# Design review: a minibinder against 5-hydroxyisourate hydrolase

The target was 5-hydroxyisourate hydrolase, an enzyme of uric acid breakdown.

Target sequence: MAAPGSPLTTHVLNTAVGVPGSNMTVLLYQQDTSTAVWRLITTGVTNADGRCPGLISRELFTSGVYKLHFDTAAYWGSLGEDSFYPYVEIVFTISNPADHFHVPLLLSRFSYSTYRGS

The site consisted of strands near the target's C-terminus and neighbouring loops, rich in aromatic and small hydroxyl-bearing side chains.

Starting binder, 91 residues: QHFRASTPAGIRRIIDRAMDIMRRALRSGRYDYVELEIRLTGPGRDFVLPSQIERGEPNPDRTLAIVRDIAYSQIRDGLDAVIDVTLVPRQ

This is the structural model for those sequences.
């Protein structure tokens, strides 16, 4: 079963060599508004295309503050390389959960970038 | 450094200037890292692209070209652009 219409998607691109960042552990959290504690929503692993389908369902995707955690050191370690970053986290706010959000990670051993796509 | 532009041609020019500043800084070896934030705003649009590149990045030209091309793809009439470049000296 495909995971069409997922409201939140990500994509890891290994910019050092221009390939997908496959087999990377990705964690999605939502912050509890009253306690500020991060609640784990999903644990996933990027596929051969560097994507992580089914990060969150429409039913669970509400307004609030979210965090994507990328286990980048383990990724580079599996390739026999070191990395400056032990992990990378992207924190973002969702105001209208009816929209679609694409939050990719562009990664090398010594750099990262993100942006909001749709 | 801080750049602003409000036309497609102006936005392209400040992106190019930011890329050149980043590339020169990375090639110099004098900075621990460089940061870039490109923000394009307008009616129904709020695009933000933050980047951080450490000293020792082995392929800075490729990394910067990817960032540039993403930012170029977002250029439209009616957008205001703000670009901030921060160069953090070595300790």

The binder's third strand paired with the target through backbone hydrogen bonds to Phe110, Tyr112 and Thr114, while its second helix rested against target Thr15 and Tyr115. All structures and binding effects described here were computed, not measured.

## Step 1: T63Q

Binder Thr63, in the second helix, only grazed target Ser111. Swapping it for glutamine was predicted to be very helpful, and the variant became the incumbent. Gln63 hydrogen-bonded to both the backbone and side chain of target Thr15, while binder Glu57 lost its bond to target Ser111. The longer amide side chain probably reached partners that threonine could not.

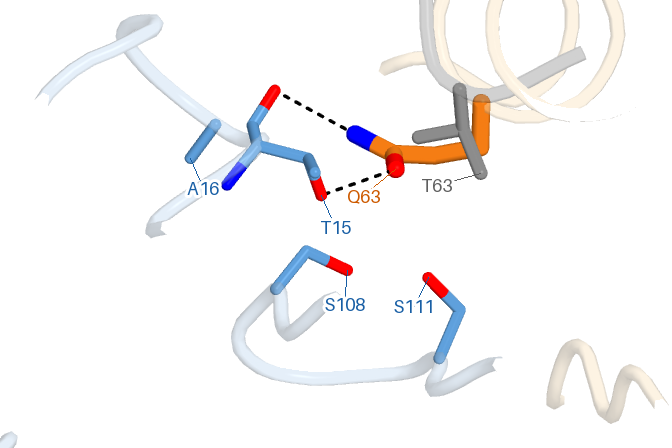
T63Q, with the old side chain in gray, the new one in orange, and target Thr15, Ala16, Ser108 and Ser111 in blue. Here and below, any dashes link polar atoms that lie close in one sampled model; some don't hold up in repeat predictions, and the text doesn't count them.

## Step 2: E54H

On the binder's pairing strand, Glu54 lay against target Phe84, Tyr85 and Phe110, hydrogen-bonding to Tyr85 and the Phe110 backbone. Histidine was predicted to be helpful and was carried forward. It kept the backbone bond and both phenylalanine contacts, and binder Gln52 took over the interactions with Tyr85. A compact, largely neutral ring may have suited this aromatic patch better than a carboxylate.

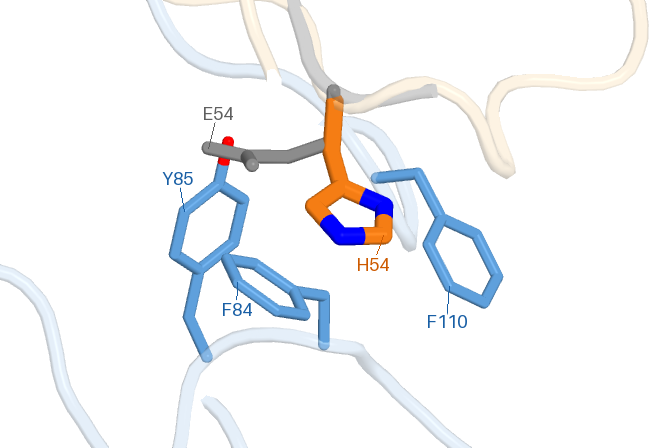
E54H beside target Phe84, Tyr85 and Phe110.

## Step 3: E57D

Glu57, in a binder loop, hydrogen-bonded to target Ser108. Shortening it was predicted to be harmful, so the incumbent stood. Asp57 bonded to target Ser108 and Ser111 and touched Phe110, and binder Gln63 also gained a bond to Ser111. These added contacts did not explain the setback.

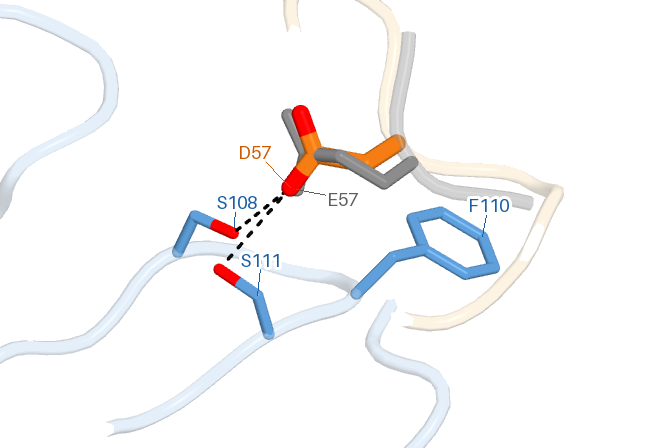
E57D near target Ser108, Phe110 and Ser111.

## Step 4: F47E

Binder Phe47, early in the pairing strand, rested on target Tyr115. The swap was predicted to be very harmful and was dropped. Glu47 contacted target Gly117 instead, and binder Ile70 picked up target Leu106. Losing the packing between aromatic rings was the likely cost.

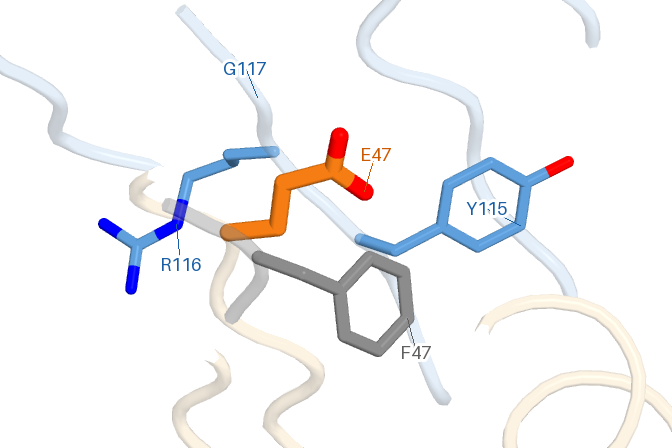
F47E with target Tyr115, Arg116 and Gly117.

## Step 5: V48L

Val48 of the binder strand shared a backbone hydrogen bond with target Arg116. Leucine was predicted to be harmless but no real gain, and valine stayed. Leu48 kept the bond and added packing against Arg116, suggesting that this position contributed mainly through its backbone.

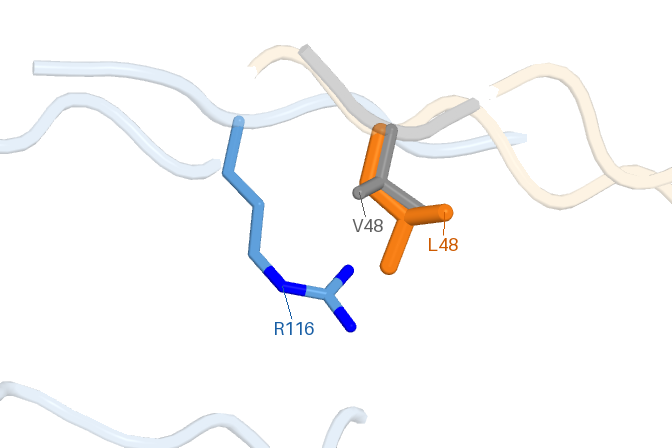
V48L next to target Arg116.

## Step 6: H54V + E57T

Binder His54 touched target Phe84 and Phe110 and paired with the latter's backbone, while binder Glu57 bonded to target Ser108. Together the swaps were predicted to be very harmful, and neither was kept. The binder could no longer be placed reliably on the target. Shorter, branched side chains may have weakened this end of the interface, but their separate effects were unresolved.

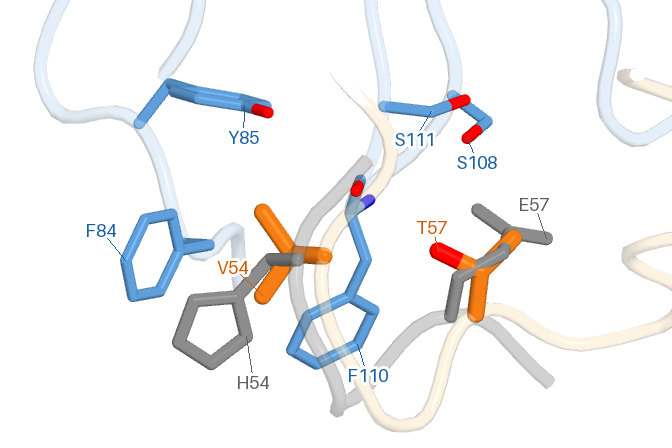
H54V + E57T with target Phe84, Tyr85, Ser108, Phe110 and Ser111.

## Step 7: Q74H

Gln74, in the binder's second helix, had no consistent contact with the target. The change was predicted to be harmless, leaving the incumbent in place. Histidine found no lasting partner either, which probably explained the indifference.

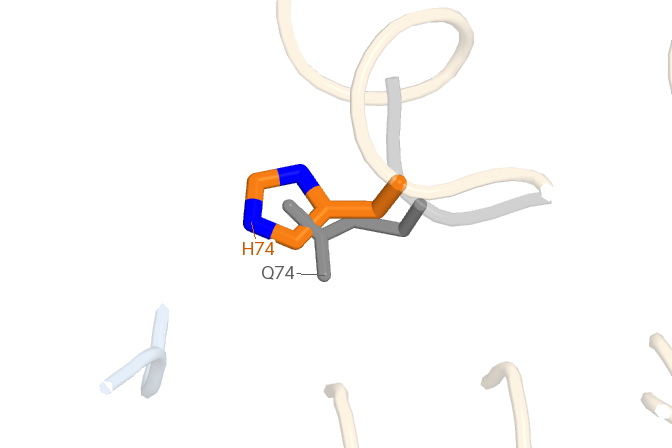
Q74H, with no target residue close enough to draw.

## Step 8: P50Q + H54P

In the binder strand, Pro50 touched target Thr114 and paired with its backbone; His54 did the same with target Phe110 and also met Phe84. This pair was predicted to be very harmful and was discarded.

Gln50 kept its backbone bond but lost the packing. Pro54 touched target Phe84, Phe110 and Ser111 without the backbone bond. Binder Ser51, Glu57 and Pro58 gained contacts, while Gln63 lost its bond to the target Thr15 backbone. Proline has no amide hydrogen to donate, so broken strand pairing was a plausible cause, although H54P was never tested alone.

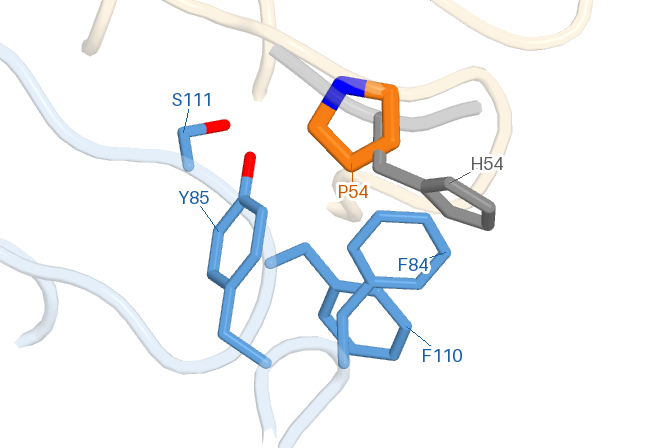
H54P among target Phe84, Tyr85, Phe110 and Ser111.

## Step 9: R62Q + L79D

Arg62, in the binder's second helix, bonded to the backbone of target Thr15, whereas binder loop residue Leu79 had no stable target partner. Predicted to be harmless but no better, the combination was not adopted. Gln62 only brushed target Thr15 and Ala16, and Asp79 remained unengaged. The arginine's bond appeared dispensable in this setting.

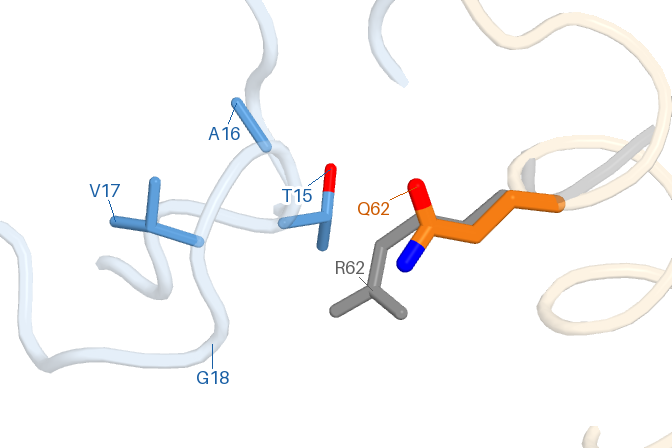
R62Q near target Thr15, Ala16, Val17 and Gly18.

## Step 10: G56M

Binder loop residue Gly56 made glancing contact with target Phe110. Methionine was predicted to make little difference, so glycine remained. Met56 did settle against Phe110, but the cost of ordering a flexible side chain may have offset that contact.

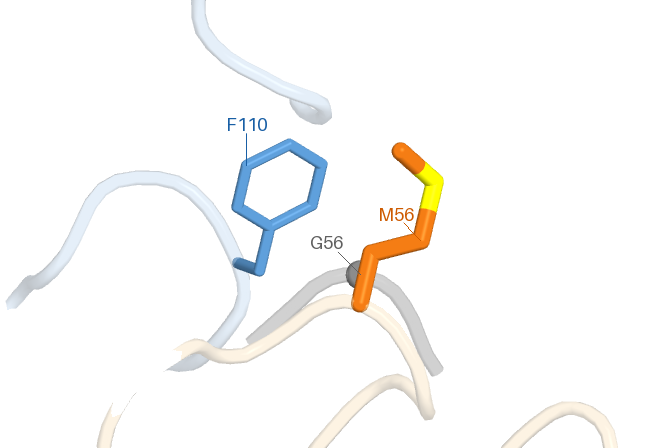
G56M beside target Phe110.

## Step 11: H54Y + R62L

Binder His54 sat against target Phe84 and Phe110, and binder Arg62 bonded to the target Thr15 backbone. Replacing both was predicted to be very harmful, and the incumbent held. Tyr54 preserved histidine's contacts and added target Tyr85, which binder Gln52 stopped packing against. Leu62 scarcely reached Thr15. The larger ring may have crowded Gln52, or leucine may have suited its site less well than polar arginine or glutamine; neither effect was isolated.

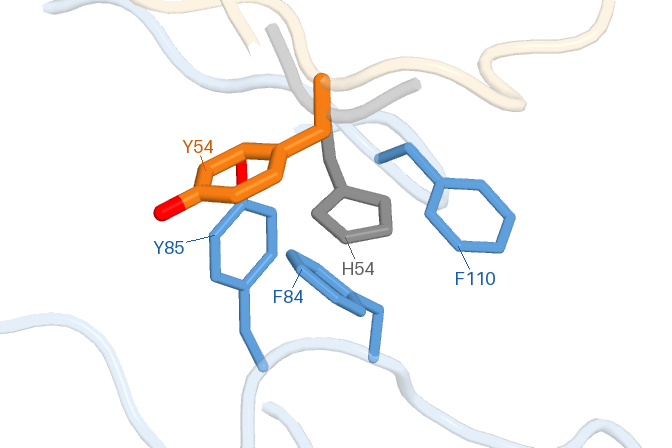
H54Y with target Phe84, Tyr85 and Phe110.

## Step 12: I70W

From the binder's second helix, Ile70 leaned on target Tyr115. Tryptophan was predicted to be harmful and was set aside. It spread across target Pro104, Leu106, Ser113, Thr114 and Tyr115. The wider footprint did not account for the loss, though the bulky ring may have strained the fit beside the paired strands.

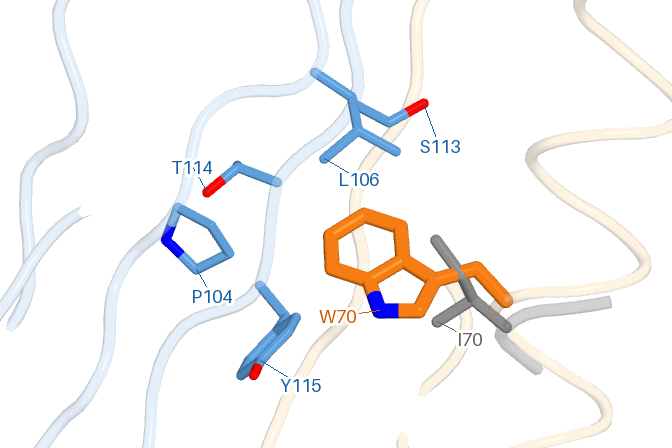
I70W with target Pro104, Leu106, Ser113, Thr114 and Tyr115.

## Step 13: F47S

Binder Phe47 packed against target Tyr115 in the incumbent. The swap to serine was predicted to be harmful, so phenylalanine stayed. Ser47 merely skimmed target Arg116 and Gly117. As with glutamate, the missing Tyr115 contact was the likely cause, and glutamate's charge may have added to its larger penalty.

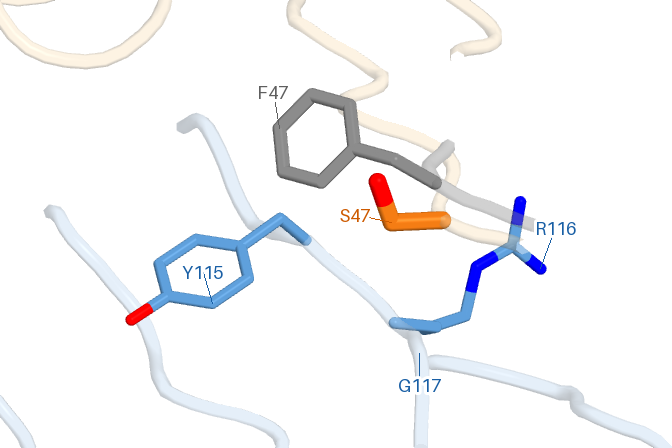
F47S near target Tyr115, Arg116 and Gly117.

## Step 14: D46E

Asp46 of the binder strand lightly touched target Arg116, Gly117 and Ser118. Lengthening it was predicted to be harmless, and the incumbent was unchanged. Glu46 made the same faint contacts, as might be expected for a conservative swap at the rim.

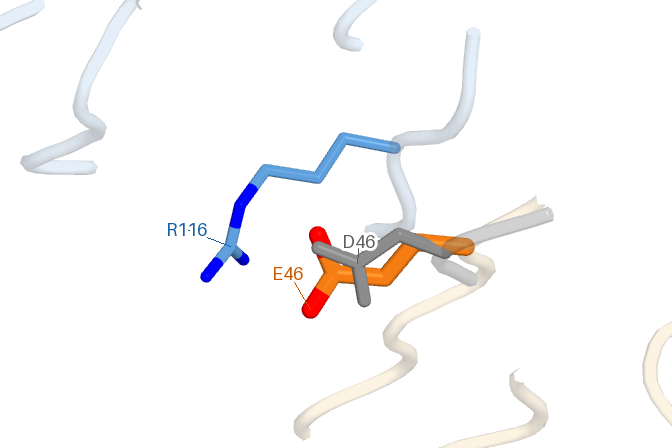
D46E beside target Arg116.

## Step 15: E57W

Binder Glu57 linked its loop to target Ser108 by a hydrogen bond. Tryptophan here was predicted to be very harmful and was rejected. No dependable arrangement of the complex emerged, so new contacts could not be assigned. Taken with the aspartate result, this suggested that both glutamate's length and its polarity mattered.

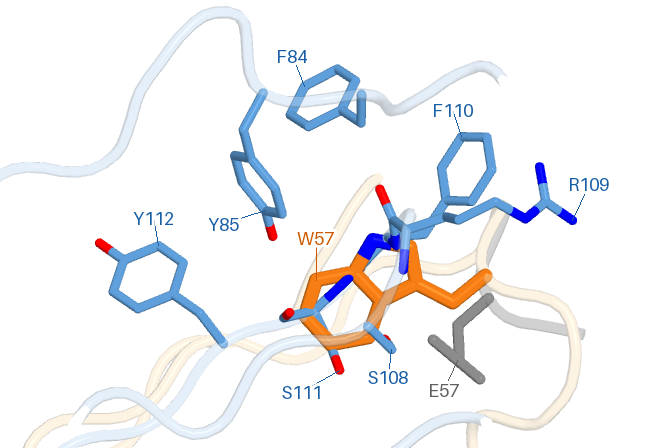
E57W laid onto the earlier design's pose, with target residues including Ser108, Arg109, Phe110 and Ser111.

## Step 16: P50Q + Q52E

Binder Pro50 touched and paired with target Thr114. Binder Gln52 lay against target Tyr85 and Tyr112, hydrogen-bonding to the former and to the latter's backbone. The two swaps were predicted to be helpful together, producing a new incumbent.

Gln50 kept the backbone bond and traded its Thr114 packing for a hydrogen bond to target Arg116, while Glu52 retained all of glutamine's contacts. The new bond, removal of a strand proline or the added charge could each have contributed, so neither swap earned sole credit. P50Q's presence here also pointed toward H54P as the problem in step 8.

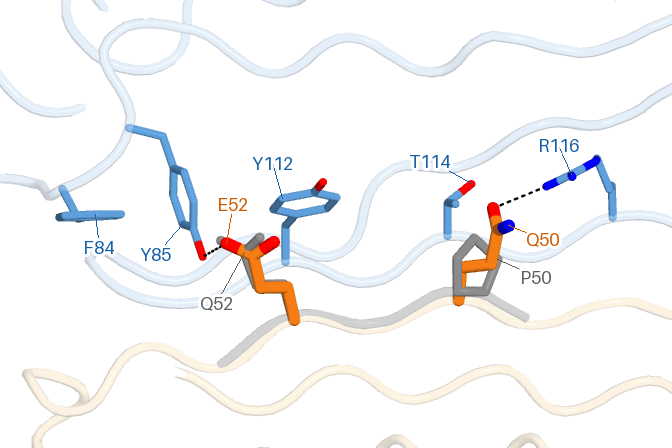
P50Q + Q52E with target Phe84, Tyr85, Tyr112, Thr114 and Arg116.

## The resulting design

The best design carried P50Q + Q52E + E54H + T63Q and was predicted to be a large improvement on the start, with a confidently modelled interface.

Final sequence: QHFRASTPAGIRRIIDRAMDIMRRALRSGRYDYVELEIRLTGPGRDFVLQSEIHRGEPNPDRQLAIVRDIAYSQIRDGLDAVIDVTLVPRQ

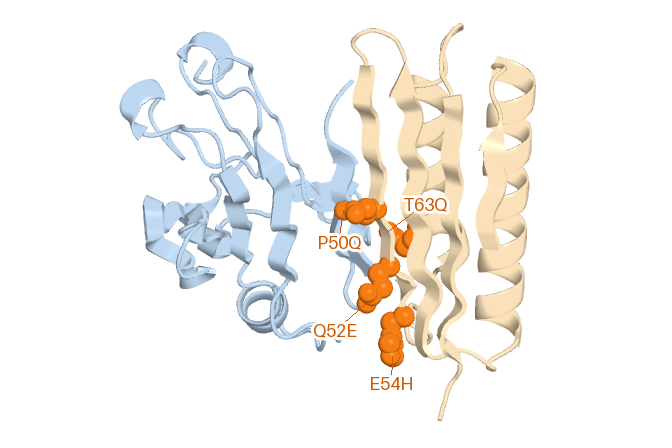
The final complex, with the target in pale blue, the binder in pale orange, and side chains that differ from the start as orange spheres.

## What this target wants from a binder

The predictions favored a binder strand whose positions 48, 50, 52 and 54 paired with the backbones of target Arg116, Thr114, Tyr112 and Phe110. Along it, they preferred a compact histidine at 54 against target Phe84 and Phe110, and the polar combination of Gln50 and Glu52 bonding to target Arg116 and Tyr85. Target Tyr115 was best covered by hydrophobic binder residues: aromatic Phe47, moderately sized Ile70 and Leu49, which was never varied. Off the strand, the predictions favored glutamine at binder position 63 to reach target Thr15, and glutamate at 57 for target Ser108.

They disfavored small polar or acidic residues at binder position 47, aspartate at 57, and tryptophan at 57 or 70. Valine, proline and tyrosine at 54 also looked risky, though each appeared only in a double swap. The changes tried at 46, 48, 56, 74 and 79 offered no evident benefit, and extra contacts alone were a poor guide to predicted binding.